User: The target is an AltA1 domain containing protein from Pyrenophora, possibly just one domain of it: MRFITLAALFGAAAMAQPAREDPTEKLFISNYAISTTPNAFPTMSFRISAKNATHLVCATGKYQYQDLMMNSFECPFPDGSSKYRFNVARSNTERSGYKFSLAHELAPGFGVSAINVTIPTVCAAARPGYVTCVQNGPYVGKMTTLG

The starting design is a 69-residue minibinder: MIDFYFRDANGNRRPLPESLRDELLEDPSPVEGDLRVSVTAASPDAEISPEAARQVVRLVIDQVRAERQ

A model of the two together, with the target as the first chain:
């Protein structure tokens, strides 16, 4: 999967599929944290619970396509039976955490379930350019399978 | 000394609510010198969870402590 991070999230395959109901996928995010430092890609981590995941760890710096997709990461299961991945978007630095998109690649013929996420956060900083944010309260979202 | 403050929507420094400030100071870290930690909610209307504020401030203090060692 190269240059199709956004396209794969909303790809044409989802439109062509006779998706068997479950038009939304409930998403819980917990333990979200992000730290930024000057001149470095932010370290972001969180856990997801959704249709095929329970407390699945997602983090930057793992499973990164450095040459092609520097802001795209996978949230792998140990057995590889289903795939969640996320793509970090740019965001403002003072009042919000980084936005990211999360995708759940469904079985062949069932498309992709996706969501654009902004986690409510509380941030703290002790010096310019060094900001840490953590999740402020629970997050529940709805992923959609038709993009 | 560790000083916590909230930065409001206009960018002005405001003291944290006393109950939250007391919670954050309950386990003061041995950090040399003065340290000012700004705390900001993602939305100007969001209530700051005491647990989230405690967690994020701890992470920042740990970062400062690690840098000075």
């Amino acid at each position: 999967m190269r240059f199709i991070t956004l396209a794969a999230l909303f790809g044409a395959a989802a439109m062509a599929q006779p998706a068997r109901e479950d038009p939304t996928e409930k998403l819980f995010i917990s333990n979200y944290a992000i730290s930024t430092t000057p001149n470095a890609f932010p370290t972001m981590s969180f856990r997801i619970s959704a249709k095929n995941a329970t407390h699945l760890v997602c983090a930057t710096g793992k499973y990164q396509y450095q040459d092609l997709m520097m802001n795209s990461f996978e949230c792998p299961f140990p057995d590889g039976s289903s795939k969640y991945r996320f793509n970090v978007a740019r965001s403002n630095t003072e009042r919000s955490g980084y936005k990211f998109s999360l995708a759940h690649e469904l079985a062949p013929g069932f498309g992709v379930s996706a969501i654009n996420v902004t986690i409510p956060t509380v941030c703290a900083a002790a010096r310019p350019g060094y900001v840490t944010c953590v999740q402020n309260g629970p997050y529940v979202g709805k992923m959609t399978t038709l993009g | 000394m560790i000083d916590f403050y909230f930065r409001d929507a206009n960018g002005n420094r405001r003291p944290l609510p006393e109950s939250l400030r007391d919670e954050l100071l309950e386990d003061p870290s041995p950090v040399e010198g003065d340290l000012r930690v700004s705390v900001t909610a993602a939305s100007p209307d969001a209530e700051i969870s005491p647990e989230a504020a405690r967690q994020v401030v701890r992470l920042v203090i740990d970062q400062v402590r690690a840098e000075r060692q």

How does it sit?

Model: The binder's third strand pairs with a target strand, S38 and T40 making backbone hydrogen bonds to the target's A125 and C123. The following loop meets the target's R95, T121, V122 and N136. On the binder's second helix, V56 nestles among target residues C123, A124 and T132 to V134, while E67 forms a salt bridge with the target's R127.

All structures and outcomes here are computed, not measured.

User: What does the first trial, R36L+S38L+A42Q, do?

Model: It ranks worse than the start. Binder S38 bonded to the target's A125, R36 lay loosely nearby, and A42 fitted against the target's S96 and T121. Glutamine may be too long there, but the variant cannot be placed reliably, so the cause is uncertain.

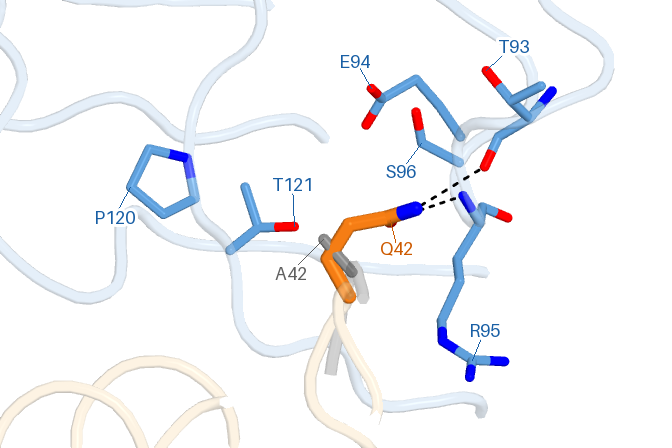
A42Q near the target's R95, S96 and T121, with the old side chain gray, the new one orange and target residues blue. Only one of the repeated predictions is pictured each time, with dashes for its possible hydrogen bonds; the text goes by what most predictions agree on, which may be fewer bonds.

User: And R36D+S38M+V39L, all in the third strand?

Model: This is predicted to be helpful and becomes the working design. M38 keeps the backbone pairing with the target's A125, and positions 36 and 39 still only graze the target strand. The contacts offer no clear explanation for the gain.

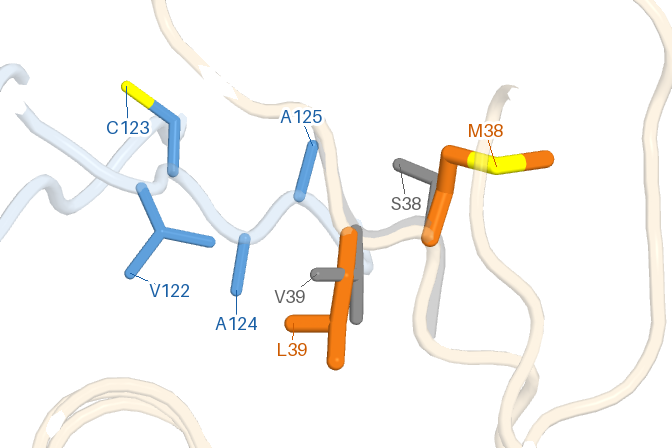
S38M and V39L beside target residues V122 to A125.

User: How about L35A+A42I+E67V?

Model: It ranks far worse, with no dependable binding mode. Alanine shortens the strand residue that leaned on the target's A126, isoleucine adds bulk beside the target's T121, and valine removes the helix's charged partner for the target's R127. Any of these could matter.

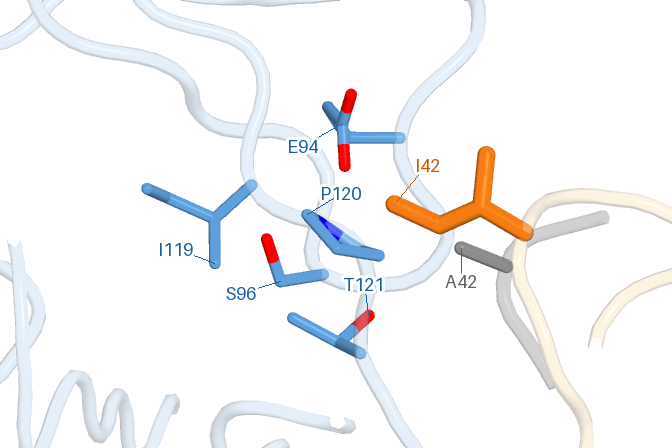
A42I with the target's S96, P120 and T121.

User: What comes of M38Q+A52S+V56K?

Model: The trial is far inferior by the score, and its placement is uncertain. Binder M38 paired with the target's A125, and A52 touched the target's N136. My suspicion falls on V56K, which puts a long, charged chain where valine fitted between the target's A124 and V134.

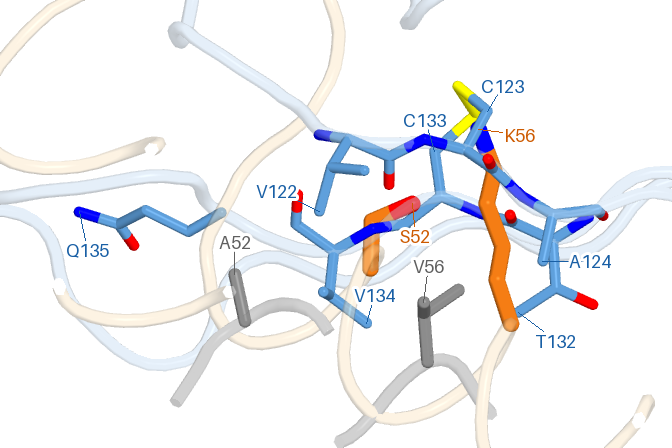
V56K and A52S near the target's A124, V134 and Q135, with the variant laid onto the earlier design's pose.

User: And L39E+E47R+L59I?

Model: It is predicted to impair binding greatly. Binder R47 and I59 retain their predecessors' contacts with the target's N136 and T132. But E39 leaves the target, the binder shifts, and backbone pairing with the target's C123 and A125 is lost. A charge may be unwelcome facing that nonpolar stretch.

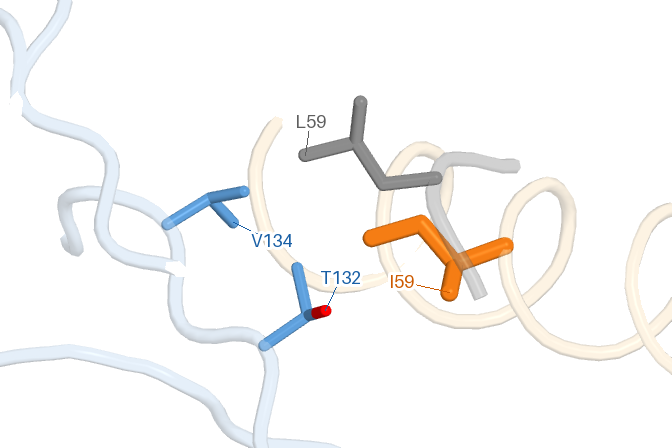
L59I beside the target's T132 and V134.

User: What about L35Y+E47L+I48P?

Model: This ranks far worse and yields no trustworthy complex. Binder L35 rested against the target's A126; in the loop, E47's backbone bonded to the target's N136 and I48 covered V122. Proline could distort that loop, though its effect is not isolated.

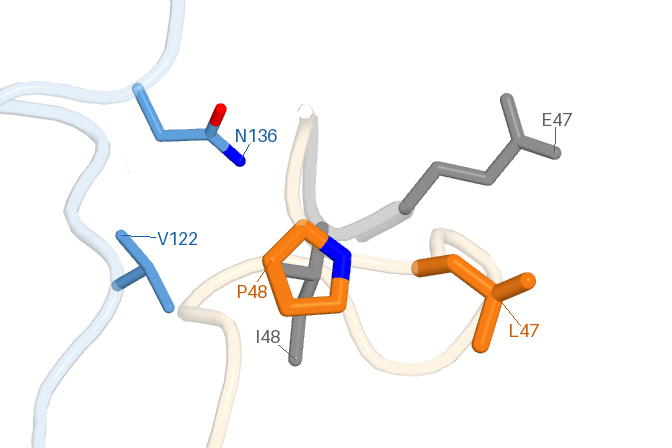
I48P and E47L near the target's V122 and N136.

User: How does V37I+A42S fare?

Model: It is superior by the score and is carried forward. Strand position 37 still only brushes the target. In the loop, S42 keeps alanine's backbone pairing with the target's T121, adds a hydrogen bond to that backbone and touches the target's P120. A small hydroxyl-bearing residue seems to suit this spot.

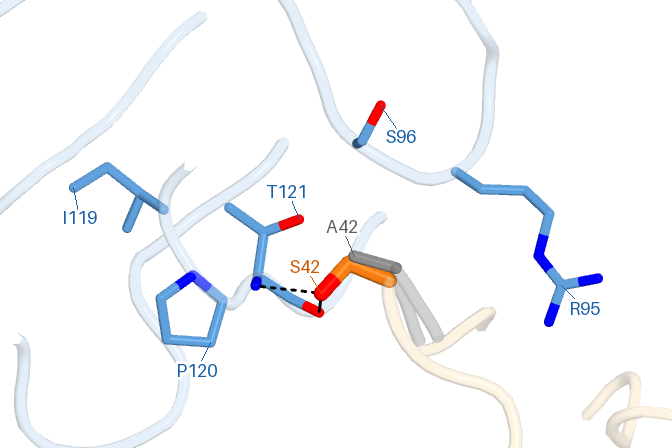
A42S beside the target's P120 and T121.

User: And I48F+Q63M?

Model: The pair is predicted to be harmful. Binder F48 covers the target's V122 as isoleucine did, while M63, on the helix, loses glutamine's light touch on the target's T132. The binder's L35 also leaves the target's A126. The ring may be too bulky, or glutamine's polar tip may be missed.

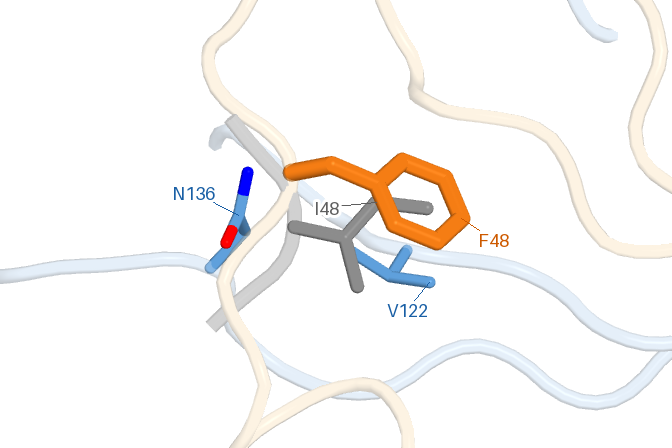
I48F with the target's V122 and N136.

User: What happens with M38K+A52S+V56I?

Model: It ranks far worse. Binder S52 gains hydrogen bonds to the target's Q135 and N136, and I56 occupies valine's site. However, K38 loses the backbone pairing with the target's A125, and binder V60 parts from the target's A124. Even one extra carbon at 56 may wedge the surfaces apart.

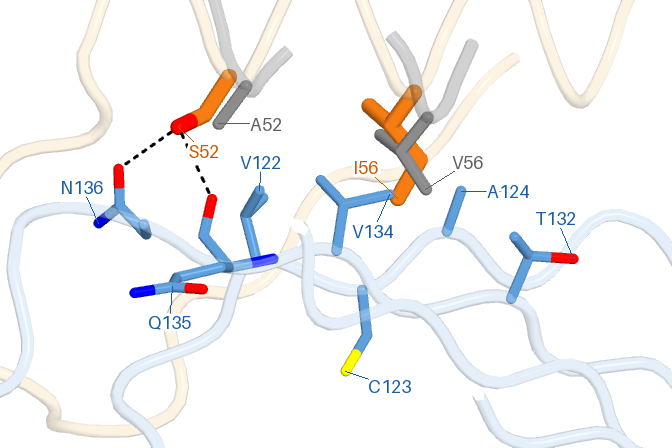
V56I and A52S among the target's A124, V134, Q135 and N136.

User: And M38K+A41S, both on the strand?

Model: It is inferior by the score. Binder K38 preserves the pairing with the target's A125, and S41, like alanine, only skims the target's V122. Binder T40 loses contact with the target's R95, perhaps because the lysine repels that arginine.

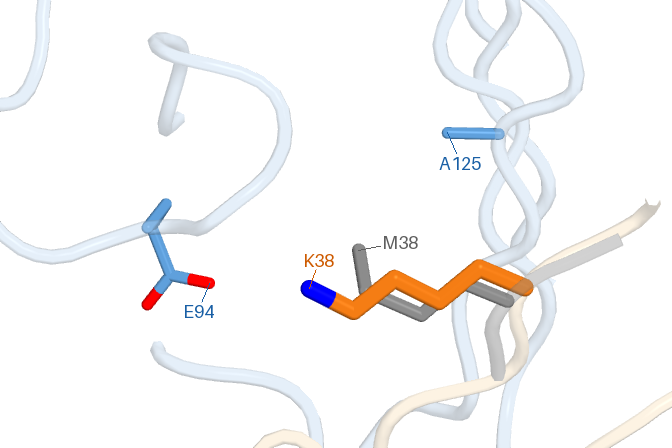
M38K near the target's E94 and A125.

User: What does Q55N+L59A+E67D do to the helix?

Model: It is predicted to impair binding. Binder N55 still meets the target's V134, and D67 keeps the salt bridge to the target's R127, but A59 scarcely reaches the target's T132, which leucine covered. All three side chains are shorter, so the helix probably fits less snugly.

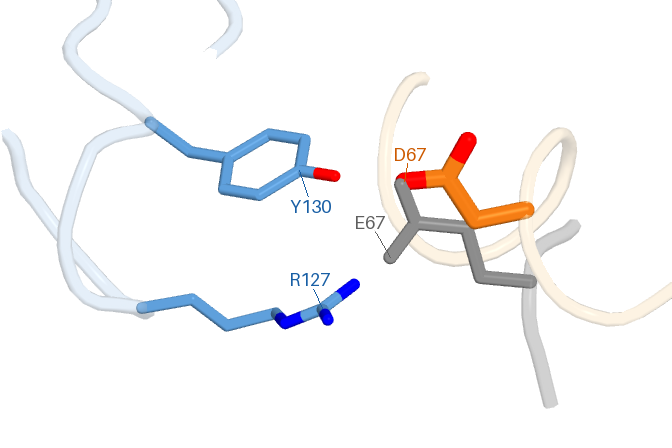
E67D with the target's R127 and Y130.

User: How about L16I+I37V+A52S?

Model: This ranks better and is the new working design. Loop position 16 has no lasting target contact either way, and 37 returns to valine, still at the fringe. Binder S52 keeps alanine's contact with the target's N136 while hydrogen bonding to it and to the Q135 backbone. That plausibly explains the gain, and suggests the earlier trials containing A52S suffered from their other replacements.

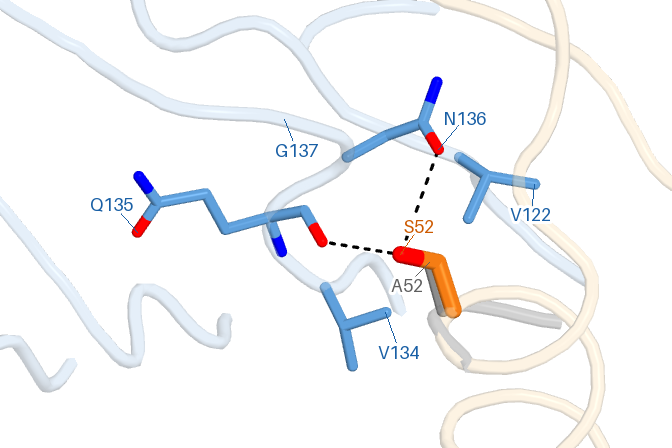
A52S beside the target's Q135 and N136.

User: And A9K+D36P+L59F?

Model: The prediction is that it is harmful. Binder F59 extends beyond the target's T132 to its A33 and V134, but K9, in a loop, and P36 lose their faint contacts. Binder residue 38 also unpairs from the target's A125, possibly because proline, lacking a backbone NH, disturbs the strand.

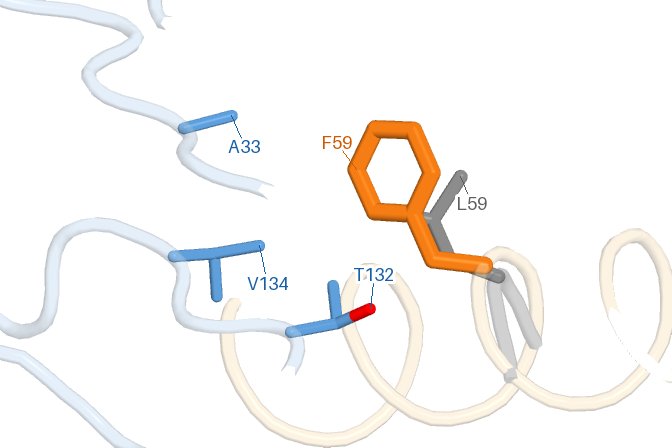
L59F with the target's A33, T132 and V134.

User: What about D8S+V60A?

Model: It is far inferior by the score. In the binder's first strand, S8 loses the backbone hydrogen bond that aspartate made to the target's R95. On the helix, A60 hardly reaches the target's A124, where valine sat firmly. Either loss could outweigh binder Q63's new contact with the target's Y130.

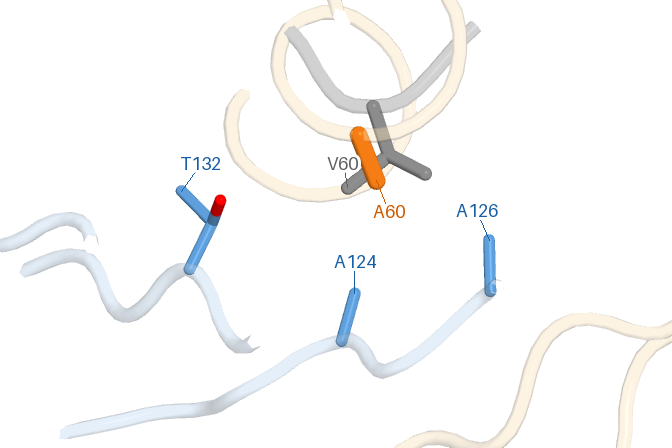
V60A near the target's A124, A126 and T132.

User: How does M38E+A41L+I48L do?

Model: It is predicted to improve binding, so the working design takes all three. Binder E38 keeps the pairing with the target's A125 and adds a salt bridge to the target's R95. L41 presses against the target's V122, which alanine only skimmed, and L48 stays there too. Charge pairing and better nonpolar cover probably outweigh a few lost contacts, including binder S52's hydrogen bond to the target's N136.

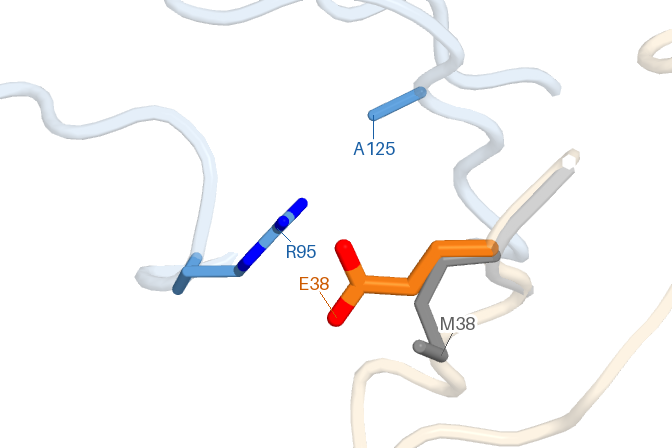
M38E with the target's R95 and A125.

User: And L39K+S49Y+V56A?

Model: It ranks far worse. Binder K39 abandons leucine's contact with the target's A124, and A56 retains only the target's V134 from valine's broad patch. Y49 trades a backbone bond to the target's N136 for contact with G137 and P138. The binder shifts, with its D3 replacing E38 opposite the target's A125, suggesting that the nonpolar center helped hold it in register.

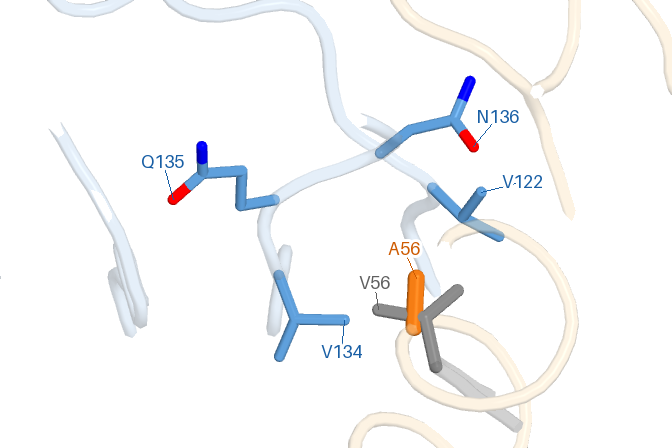
V56A near the target's V122 and V134, with the old binder laid onto the new pose.

User: What follows from L41D+E67L?

Model: This is predicted to be very harmful. Binder D41 still touches the target's V122 and bonds to its N136, but the binder moves, and its E47 and S49 lose their own bonds to N136. L67 exchanges the salt bridge with the target's R127 for contact with Y130. Both replacements appear to mismatch their surroundings.

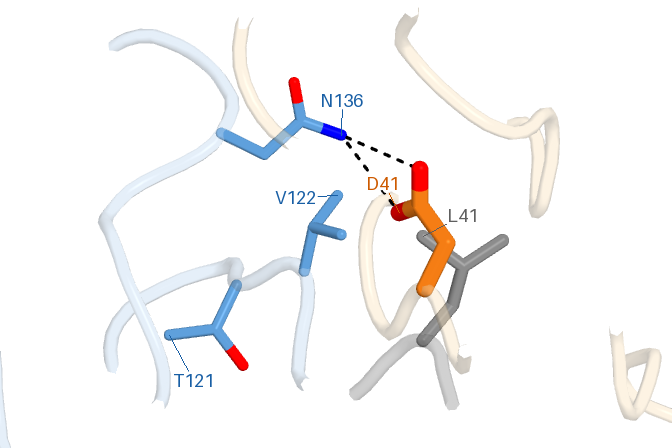
L41D beside the target's T121, V122 and N136.

User: And D36Y+V56Q?

Model: It ranks far worse. Binder Y36 loses aspartate's slight contact with the target strand. Q56 hydrogen bonds to the target's V122 and T132 but covers less of valine's patch, and binder L35, E38 and V60 lose their hold on the target's A126, A125 and A124. The new bonds apparently cannot make up for the poorer fit.

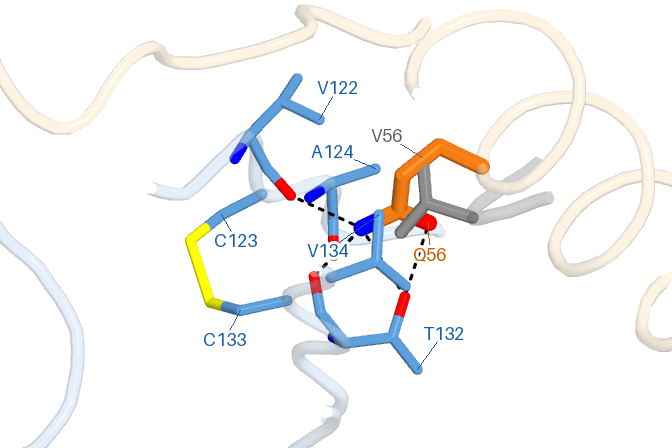
V56Q among target residues V122 to A124 and T132 to V134.

User: Which design is best overall?

Model: The one carrying L16I+R36D+S38E+V39L+A41L+A42S+I48L+A52S, which ranks far better than the start and has a confidently predicted interface: MIDFYFRDANGNRRPIPESLRDELLEDPSPVEGDLDVELTLSSPDAELSPESARQVVRLVIDQVRAERQ

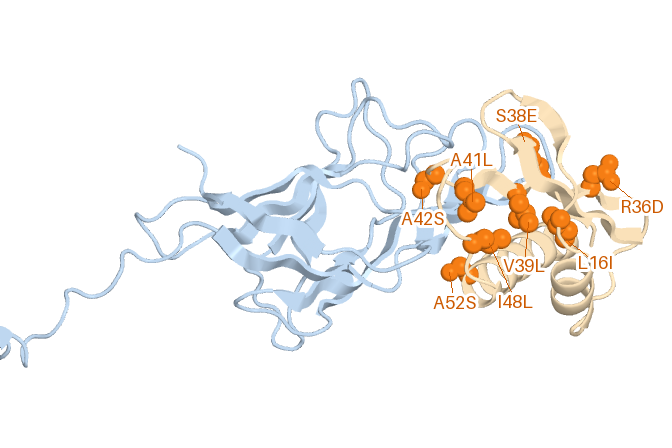
The whole final complex, with the target pale blue, the binder pale orange and side chains that differ from the start as orange spheres.

User: What does this target want from a binder?

Model: Every trial combined replacements, so single-position preferences are inferences. The predictions favor a strand whose backbone pairs with the target's A125, C123 and T121 through binder positions 38, 40 and 42. Beside it they favor a close nonpolar fit: leucines at 39, 41 and 48 against the target's A124 and V122, L35 and L59 against its A126 and T132, and valines at 56 and 60. Valine looks particularly well sized at 56, since every trial that changed it ranked far worse.

Around that center, they favor glutamates at 38 and 67 for the target's R95 and R127, small serines at 42 and 52 for its T121 and Q135 backbones, and Q63 for its S35 and T132.

They disfavor charges at 39, 41 and 56, lysine at 38, bulk at 42, trimming 59 or 60, and proline at 36 or 48. Extra contacts are not expected to help when they cost the strand pairing.